# Mutating a minibinder against a DUF6197 family protein

The target is a DUF6197 family protein from the Streptomyces griseus group.

Target sequence: MDPVTELLGKAIEVLERDGWHQGAYCSKGAGRFGADFYAYGPDDGGSVCALGALNRANSGNAWAVHRDPDVSLVRTQAHQRLSDEIGGGVPDWNDNPSRTYEDVILTFKKAMAAGG

Starting minibinder: MDLESLEIVERILEKLSIAKDEIEEKGELSEDDKELISALQYVAYGVERINVTKLEEFEEVIDESLEKFNKASSYEERKEIMKGIIEAIRHQ

Folding the sequences together gives this model.
């Protein structure tokens, strides 16, 4: 199994385990820097958006990419596959009020299959 | 989004992650430290949303701002730099 397909599968497990979130990488772990931020907390189980799921699966932190560029490249390639499936930007797609959790899971599965 | 654009985003996200890690390496974090970390995390999500046609121009702005952020010696200076970055994102 190629690393990108493996990462996408792990991100599905993160979404199933921790829940799906809209509007930020994660429902936890941001502070109050103006009205736009959530309270700071460790990344230890808050729900995640699609890209937050990739981050948690790839780096262990929904709010950060991995510092090793070889590891974070896999995250970038997974992101590209999702974007190709969607035909657009992943954050705006994830955050659409009409988006459902099932849409997100199906899209991840399609991105896994596209890699062969 | 094409791979070239995603690679630009990745470079920005990596620099933001490094800045965050340097604050976190202190171990015990003040409330000011937590606020700066939260701002860096918020900016990272904002970068993911940036329109491709302006991304290279935006990378230059962010690189300059993060260099100043990393060299800054006070919370207030760092806070003003983060406000500037957030403003730049909002104008996208």
């Amino acid at each position: 199994m190629d690393p990108v397909t493996e990462l996408l599968g792990k991100a599905i497990e993160v979404l199933e385990r921790d829940g799906w979130h809209q509007g930020a990488y994660c429902s936890k772990g941001a502070g109050r820097f103006g009205a736009d931020f959530y309270a700071y907390g460790p990344d230890d189980g808050g729900s995640v958006c699609a890209l937050g799921a990739l981050n948690r699966a790839n780096s262990g932190n929904a709010w950060a990419v991995h510092r090793d560029p070889d590891v974070s490249l896999v995250r970038t390639q997974a992101h590209q596959r999702l974007s190709d499936e969607i035909g657009g930007g992943v954050p705006d797609w994830n955050d659409n009020p009409s988006r459902t959790y099932e849409d997100v899971i199906l899209t991840f599965k399609k991105a896994m299959a596209a890699g062969g | 989004m094409d791979l070239e654009s995603l690679e630009i985003v990745e470079r920005i996200l990596e620099k933001l992650s490094i800045a965050k890690d340097e604050i976190e390496e202190k171990g015990e974090l003040s409330e000011d430290d937590k606020e700066l970390i939260s701002a860096l995390q918020y900016v990272a999500y904002g970068v993911e949303r940036i329109n491709v046609t302006k991304l290279e121009e935006f990378e230059e702005v962010i690189d300059e701002s993060l260099e100043k952020f990393n060299k800054a010696s006070s919370y207030e200076e760092r806070k003003e730099i983060m406000k500037g970055i957030i403003e730049a994102i909002r104008h996208q």

All structures and binding outcomes here come from computer prediction, and none has been measured.

## Step 1

How do E7M, L13V and D21S, all in the binder's first helix, affect the starting design?

Predicted binding is essentially unchanged, so the starting design remains the baseline. Met7 reaches target Leu73, but the smaller Val13 only grazes target Val65, and Ser21 gives up the salt bridge to target Arg67. Gains and losses may cancel.

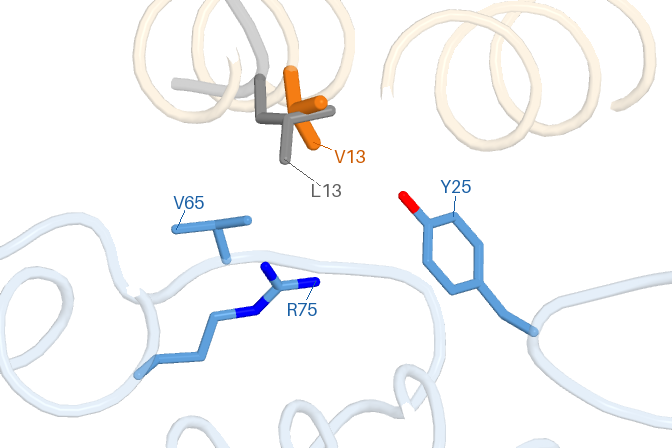
L13V beside target Tyr25, Val65 and Arg75, with the old side chain gray, the new one orange and target residues blue. Dashes in these pictures mark polar contacts in a single prediction; a bond that most other predictions lack is treated as absent in the text.

## Step 2

What happens with V9I, E14M and E24L, also in helix 1?

Predicted affinity is higher, and this becomes the baseline. Glu14 hardly met the target, whereas the flexible, nonpolar Met14 lies against target Val65, His66 and Arg67. Ile9 makes no lasting contact and Leu24 only brushes the target, so Met14 is the likeliest contributor, though it is not tested alone.

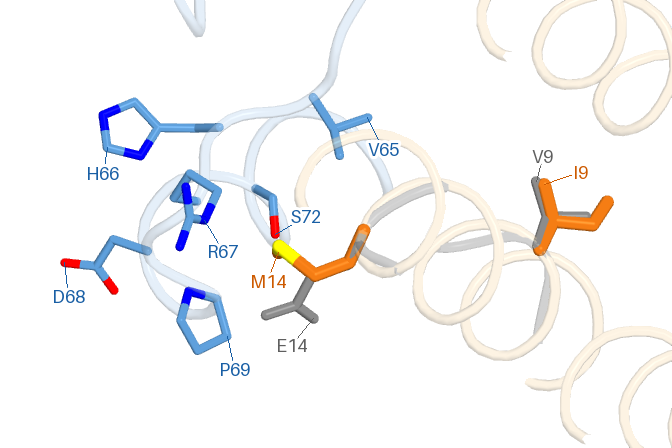
E14M and V9I, with target Val65, His66 and Arg67.

## Step 3

How does the design fare with I18E, Q41G and K79Y?

It underperforms in silico, and the baseline stays. Glu18 abandons the contact Ile18 made with target Arg67, and Gly41 in helix 2 lacks the side chain that rested on target Trp63. Tyr79 in helix 4 gains contact with target Phe33, apparently without compensating.

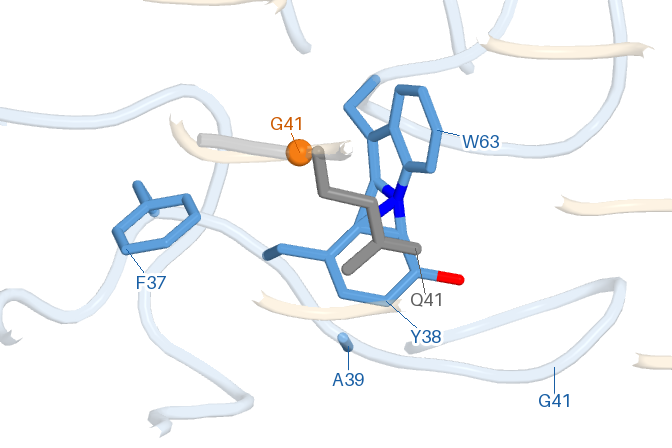
Q41G with target Phe37, Tyr38 and Trp63.

## Step 4

What do I18E and Q41G do without K79Y?

Predicted binding is again reduced, so the loss does not require Tyr79. The same contacts with target Arg67 and Trp63 fade, and binder Glu48 stops leaning on target Tyr25. Either mutation could be responsible, and neither is kept.

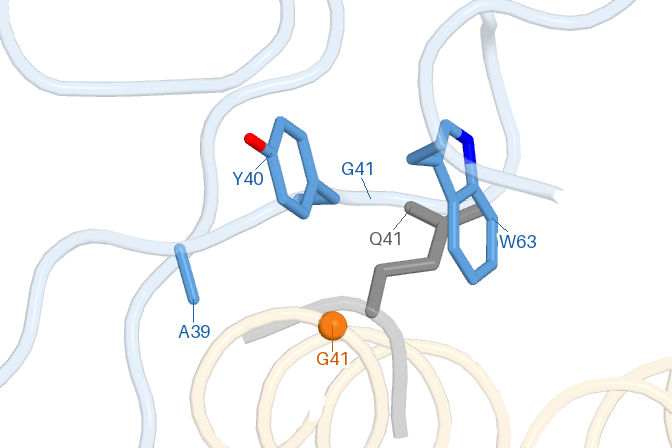
Q41G with target Ala39, Tyr40 and Trp63.

## Step 5

What is the effect of S17Q, R49K and K79Y?

The set is predicted to be neutral and is not adopted. Gln17, like the serine before it, only skims target Ala64 and Val65. Lys49 in helix 2 keeps the positive charge and pairs with target Asp95 instead of Asp92. Tyr79 adds contact with target Arg32 and Phe33, to no evident advantage.

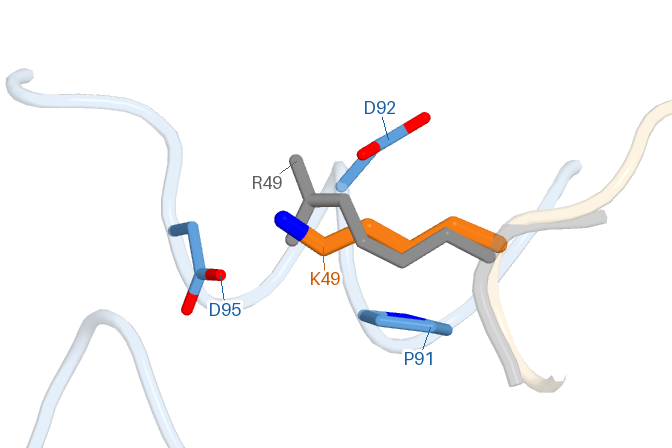
R49K with target Pro91, Asp92 and Asp95.

## Step 6

Where do L3F, K34R and Y45V leave the design?

They are predicted to be strongly deleterious, with no reliable bound structure, so the baseline stands. Binder Leu3 rested on target Gln80, and Lys34 on target Tyr40. Tyr45, in helix 2, covered target Gly23, Ala24, Tyr25 and Pro91 and hydrogen-bonded to Asp95. Valine has neither that reach nor a hydroxyl, making Y45V the main suspect among the three.

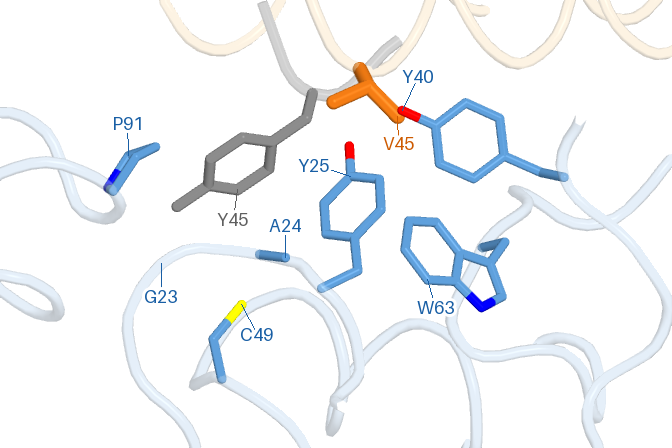
Y45V with target Gly23, Ala24, Tyr25 and Pro91.

## Step 7

How does the binder respond to Y42F and K79I?

Predicted affinity holds level, and the baseline is retained. Tyr42 only grazed target Gly31, as Lys79 did target Phe33, and neither replacement keeps a lasting contact. The binder's Tyr42 hydroxyl and Lys79 charge seem dispensable here.

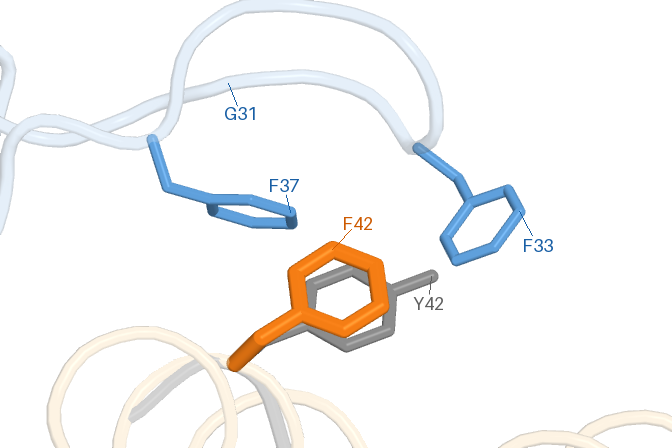
Y42F with target Gly31, Phe33 and Phe37.

## Step 8

What follows from L13Y, E48L and R49E?

Predicted binding is sharply reduced, no dependable complex emerges, and all three are discarded. In helix 2, Leu48 cannot reproduce Glu48's hydrogen bond to target Tyr25 or its salt bridge to Arg75. Glu49 puts a negative charge where arginine paired with target Asp92, and bulky Tyr13 may crowd target Val65. Any of these could contribute.

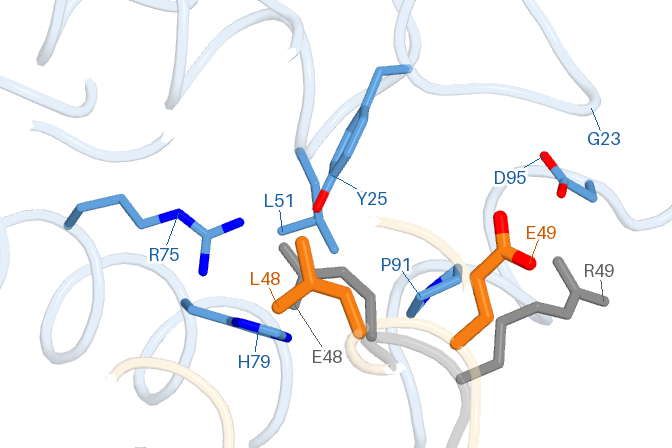
R49E and E48L, with the variant laid onto the earlier design's pose, near target Tyr25, Arg75 and Asp95.

## Step 9

What about D2Y, in the binder's opening loop, together with D21N?

The pair underperforms badly in silico and is dropped. Asp2 brushed target Gln80, while Tyr2 finds no regular partner. Asn21 still touches target Arg67 but cannot form a salt bridge. That bridge also vanished in step 1 with no net cost, so the contacts do not explain a fall this large.

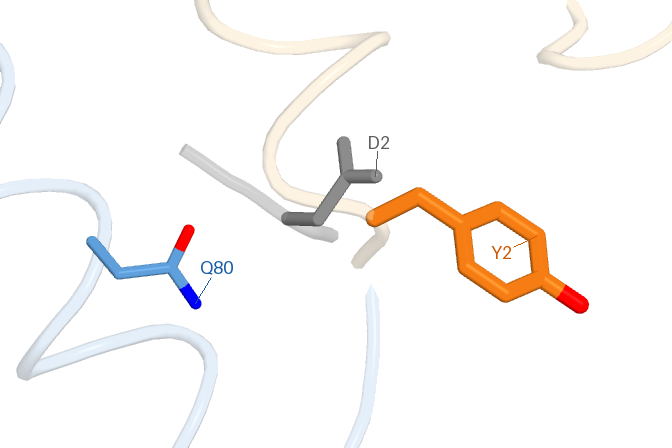
D2Y with target Gln80.

## Step 10

How do M14E, K34Y and Q41G compare with the baseline?

Predicted affinity is lower, so the baseline holds. Glu14 hydrogen-bonds to target Ser72 but surrenders methionine's contact with Val65, His66 and Arg67. Tyr34 leaves target Tyr40, and Gly41 again has little hold on target Trp63. The new polar bond may be poor compensation for so much lost packing.

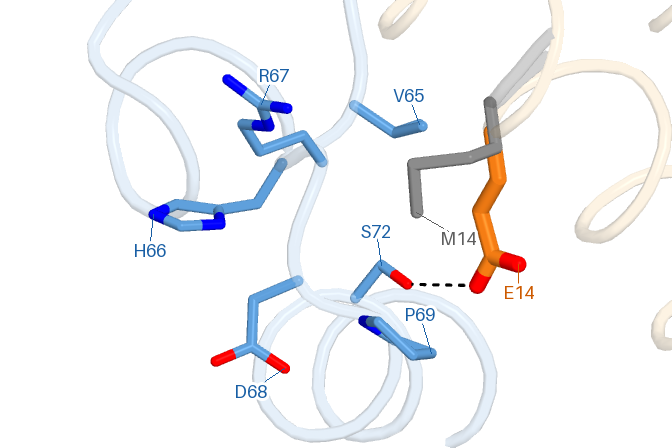
M14E with target Val65, Arg67, Pro69 and Ser72.

## Step 11

What comes of L24T, S38V and A44T?

The combination is predicted to be deleterious and is set aside. Thr24 loses a faint contact, Val38 adds one with target Gly31, and Thr44 presses against target Tyr25 in place of Ala44's backbone hydrogen bond. All three new residues branch near the backbone, which helices tend to disfavor, and this may contribute.

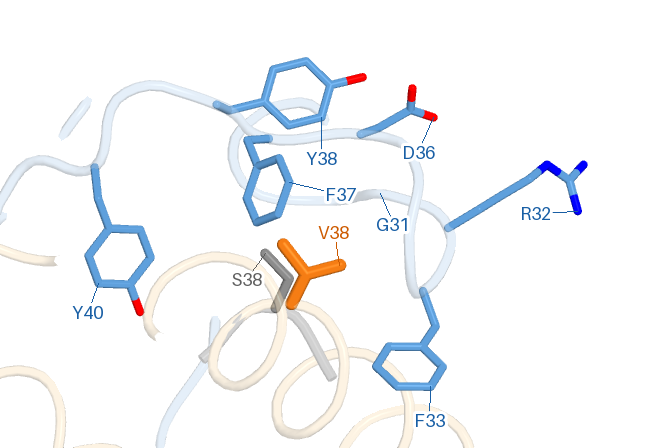
S38V with target Gly31, Phe33 and Phe37.

## Step 12

What do L3N and L6D do at the start of helix 1?

Predicted affinity falls steeply, and the baseline keeps both leucines. Leu3 lay against target Gln80, and Leu6 against His79 and Gln80. Asn3 disengages, while Asp6 touches target Thr76 and Gln80 but no longer His79. Although these target residues are polar, they appear to prefer a nonpolar cover.

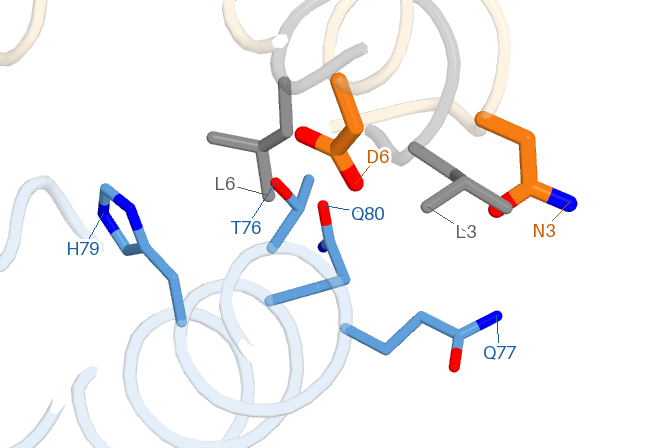
L6D and L3N with target Thr76, His79 and Gln80.

## Step 13

How do two glutamines in helix 1, E10Q and S17Q, perform?

They outperform the baseline in silico and are carried forward. Glu10 hydrogen-bonded to target Ser72, whereas the uncharged Gln10 bonds to Thr76. Gln17 now settles against target Ala64 and Val65. Since S17Q was part of a neutral set in step 5, the gain may come from E10Q or from the pairing.

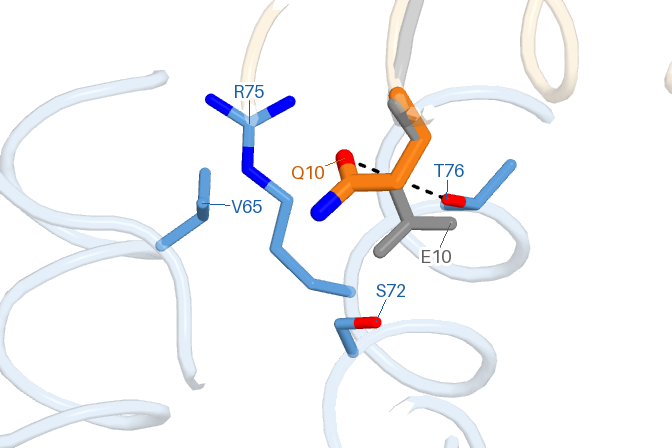
E10Q with target Ser72, Arg75 and Thr76.

## Step 14

What results from Q41G, A44S and R90E?

Predicted binding is improved, giving a new baseline. At the end of helix 4, Arg90 sat near the like-charged target Arg32, and Glu90 turns that likely repulsion into a salt bridge. Ser44 preserves the backbone hydrogen bond to target Tyr25. Gly41 loses a hydrogen bond to target Gly29 and most contact with Trp63. The charge reversal is the most plausible cause, while Q41G, present in three losing sets, may simply be tolerated here.

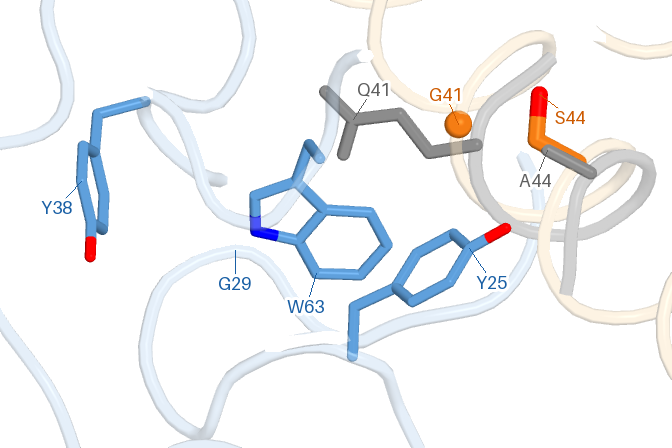
Q41G and A44S with target Tyr25, Gly29 and Trp63.

## Step 15

What effect do K15A and K79Y have?

They are predicted to be neutral, leaving the baseline in place. Binder position 15 has no persistent target contact with either side chain. Tyr79 lies against target Phe33, as Lys79 already does in this baseline, so the ring seems to add little.

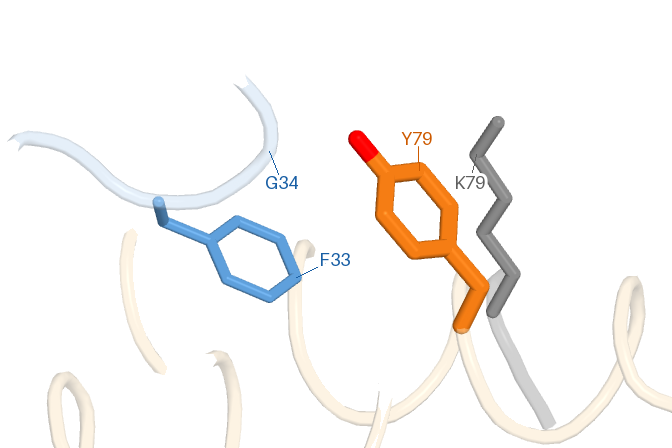
K79Y with target Phe33 and Gly34.

## Step 16

How do R49K, M82L and K83E affect the interface?

Predicted affinity is about the same, and none is adopted. Lys49 stays against target Pro91 but loses arginine's salt bridges to Asp92 and Asp95. In helix 4, Leu82 maintains methionine's contact with target Phe33, and Glu83 adds another. Those bridges may be dispensable, or the new contact may offset their loss.

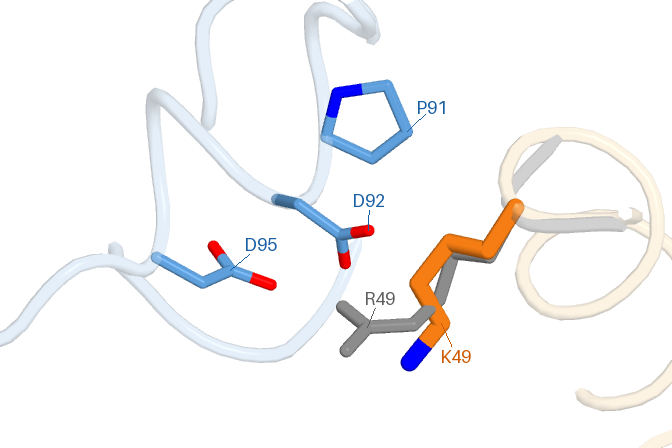
R49K with target Pro91, Asp92 and Asp95.

## Step 17

What happens with M14E, K34E and I86V?

Predicted binding is reduced, and the baseline is kept. Glu14 loses methionine's contact with target Arg67, and binder Ile18 slips off it too. Glu34 still meets target Tyr40, while Val86 sheds weak contacts with target Arg32 and Phe33. Together with steps 2 and 10, this suggests methionine suits position 14 better than glutamate.

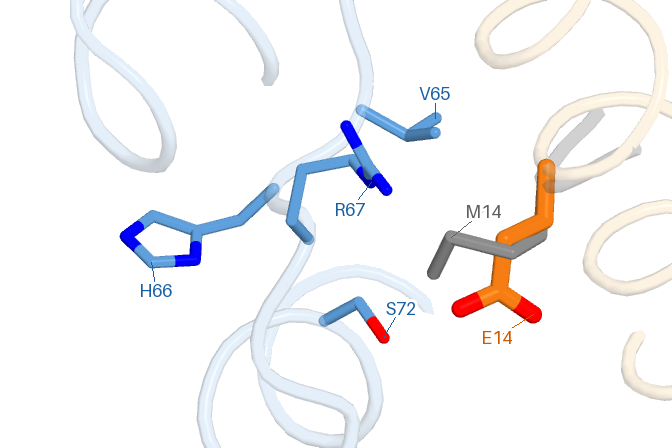
M14E with target Val65, His66 and Arg67.

## Step 18

How does the design fare with L6H and I86E?

It underperforms in silico, so the baseline remains. His6 keeps leucine's contacts with target His79 and Gln80 but is more polar. Glu86 forms a salt bridge with target Arg32 as binder Glu90 loses its own, so the second acid apparently just takes over the same partner. Hydrogen bonds to target Ser72 and Ser83 also disappear.

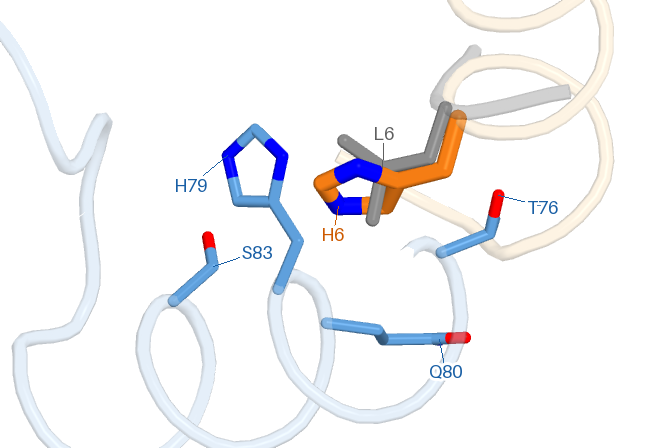
L6H with target Thr76, His79, Gln80 and Ser83.

## The resulting design

The best design comes from step 14 and carries V9I, E10Q, E14M, S17Q, E24L, Q41G, A44S and R90E. It far outperforms the starting design in silico, with a confidently predicted interface.

Final sequence: MDLESLEIIQRILMKLQIAKDEILEKGELSEDDKELISALGYVSYGVERINVTKLEEFEEVIDESLEKFNKASSYEERKEIMKGIIEAIEHQ

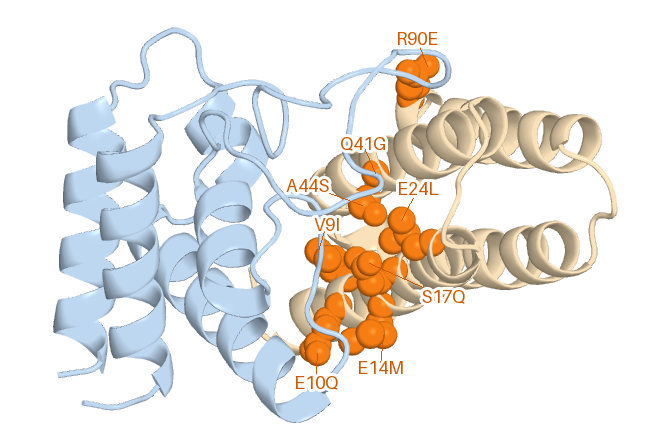
The whole final complex, with the target pale blue, the binder pale orange and side chains that differ from the start as orange spheres.

## What this target wants from a binder

Because mutations came in groups, each preference is an inference. Along binder helix 1, the predictions favor leucines at 3 and 6 against target His79 and Gln80, and nonpolar Met14 and Ile18 against target Arg67, which also pairs with binder Asp21. Glutamines at 10 and 17 supply hydrogen bonds to target Ser72, Thr76 and the Val65 backbone.

In helix 2, they favor a small residue at 44 and tyrosine at 45 beside target Tyr25, glutamate at 48 facing target Arg75, and arginine or lysine at 49 near target Asp92 and Asp95. In helix 4, they favor an acid at 90 opposite target Arg32, while positions 79 and 82, by target Phe33, tolerate substitution.

The predictions argue against polar replacements at binder positions 3 and 6, glutamate at 14 or 18, and a second acid competing for target Arg32. They also counsel against pairing D2Y with D21N, shrinking the binder's Tyr45, or disrupting the opposite charges at 48 and 49.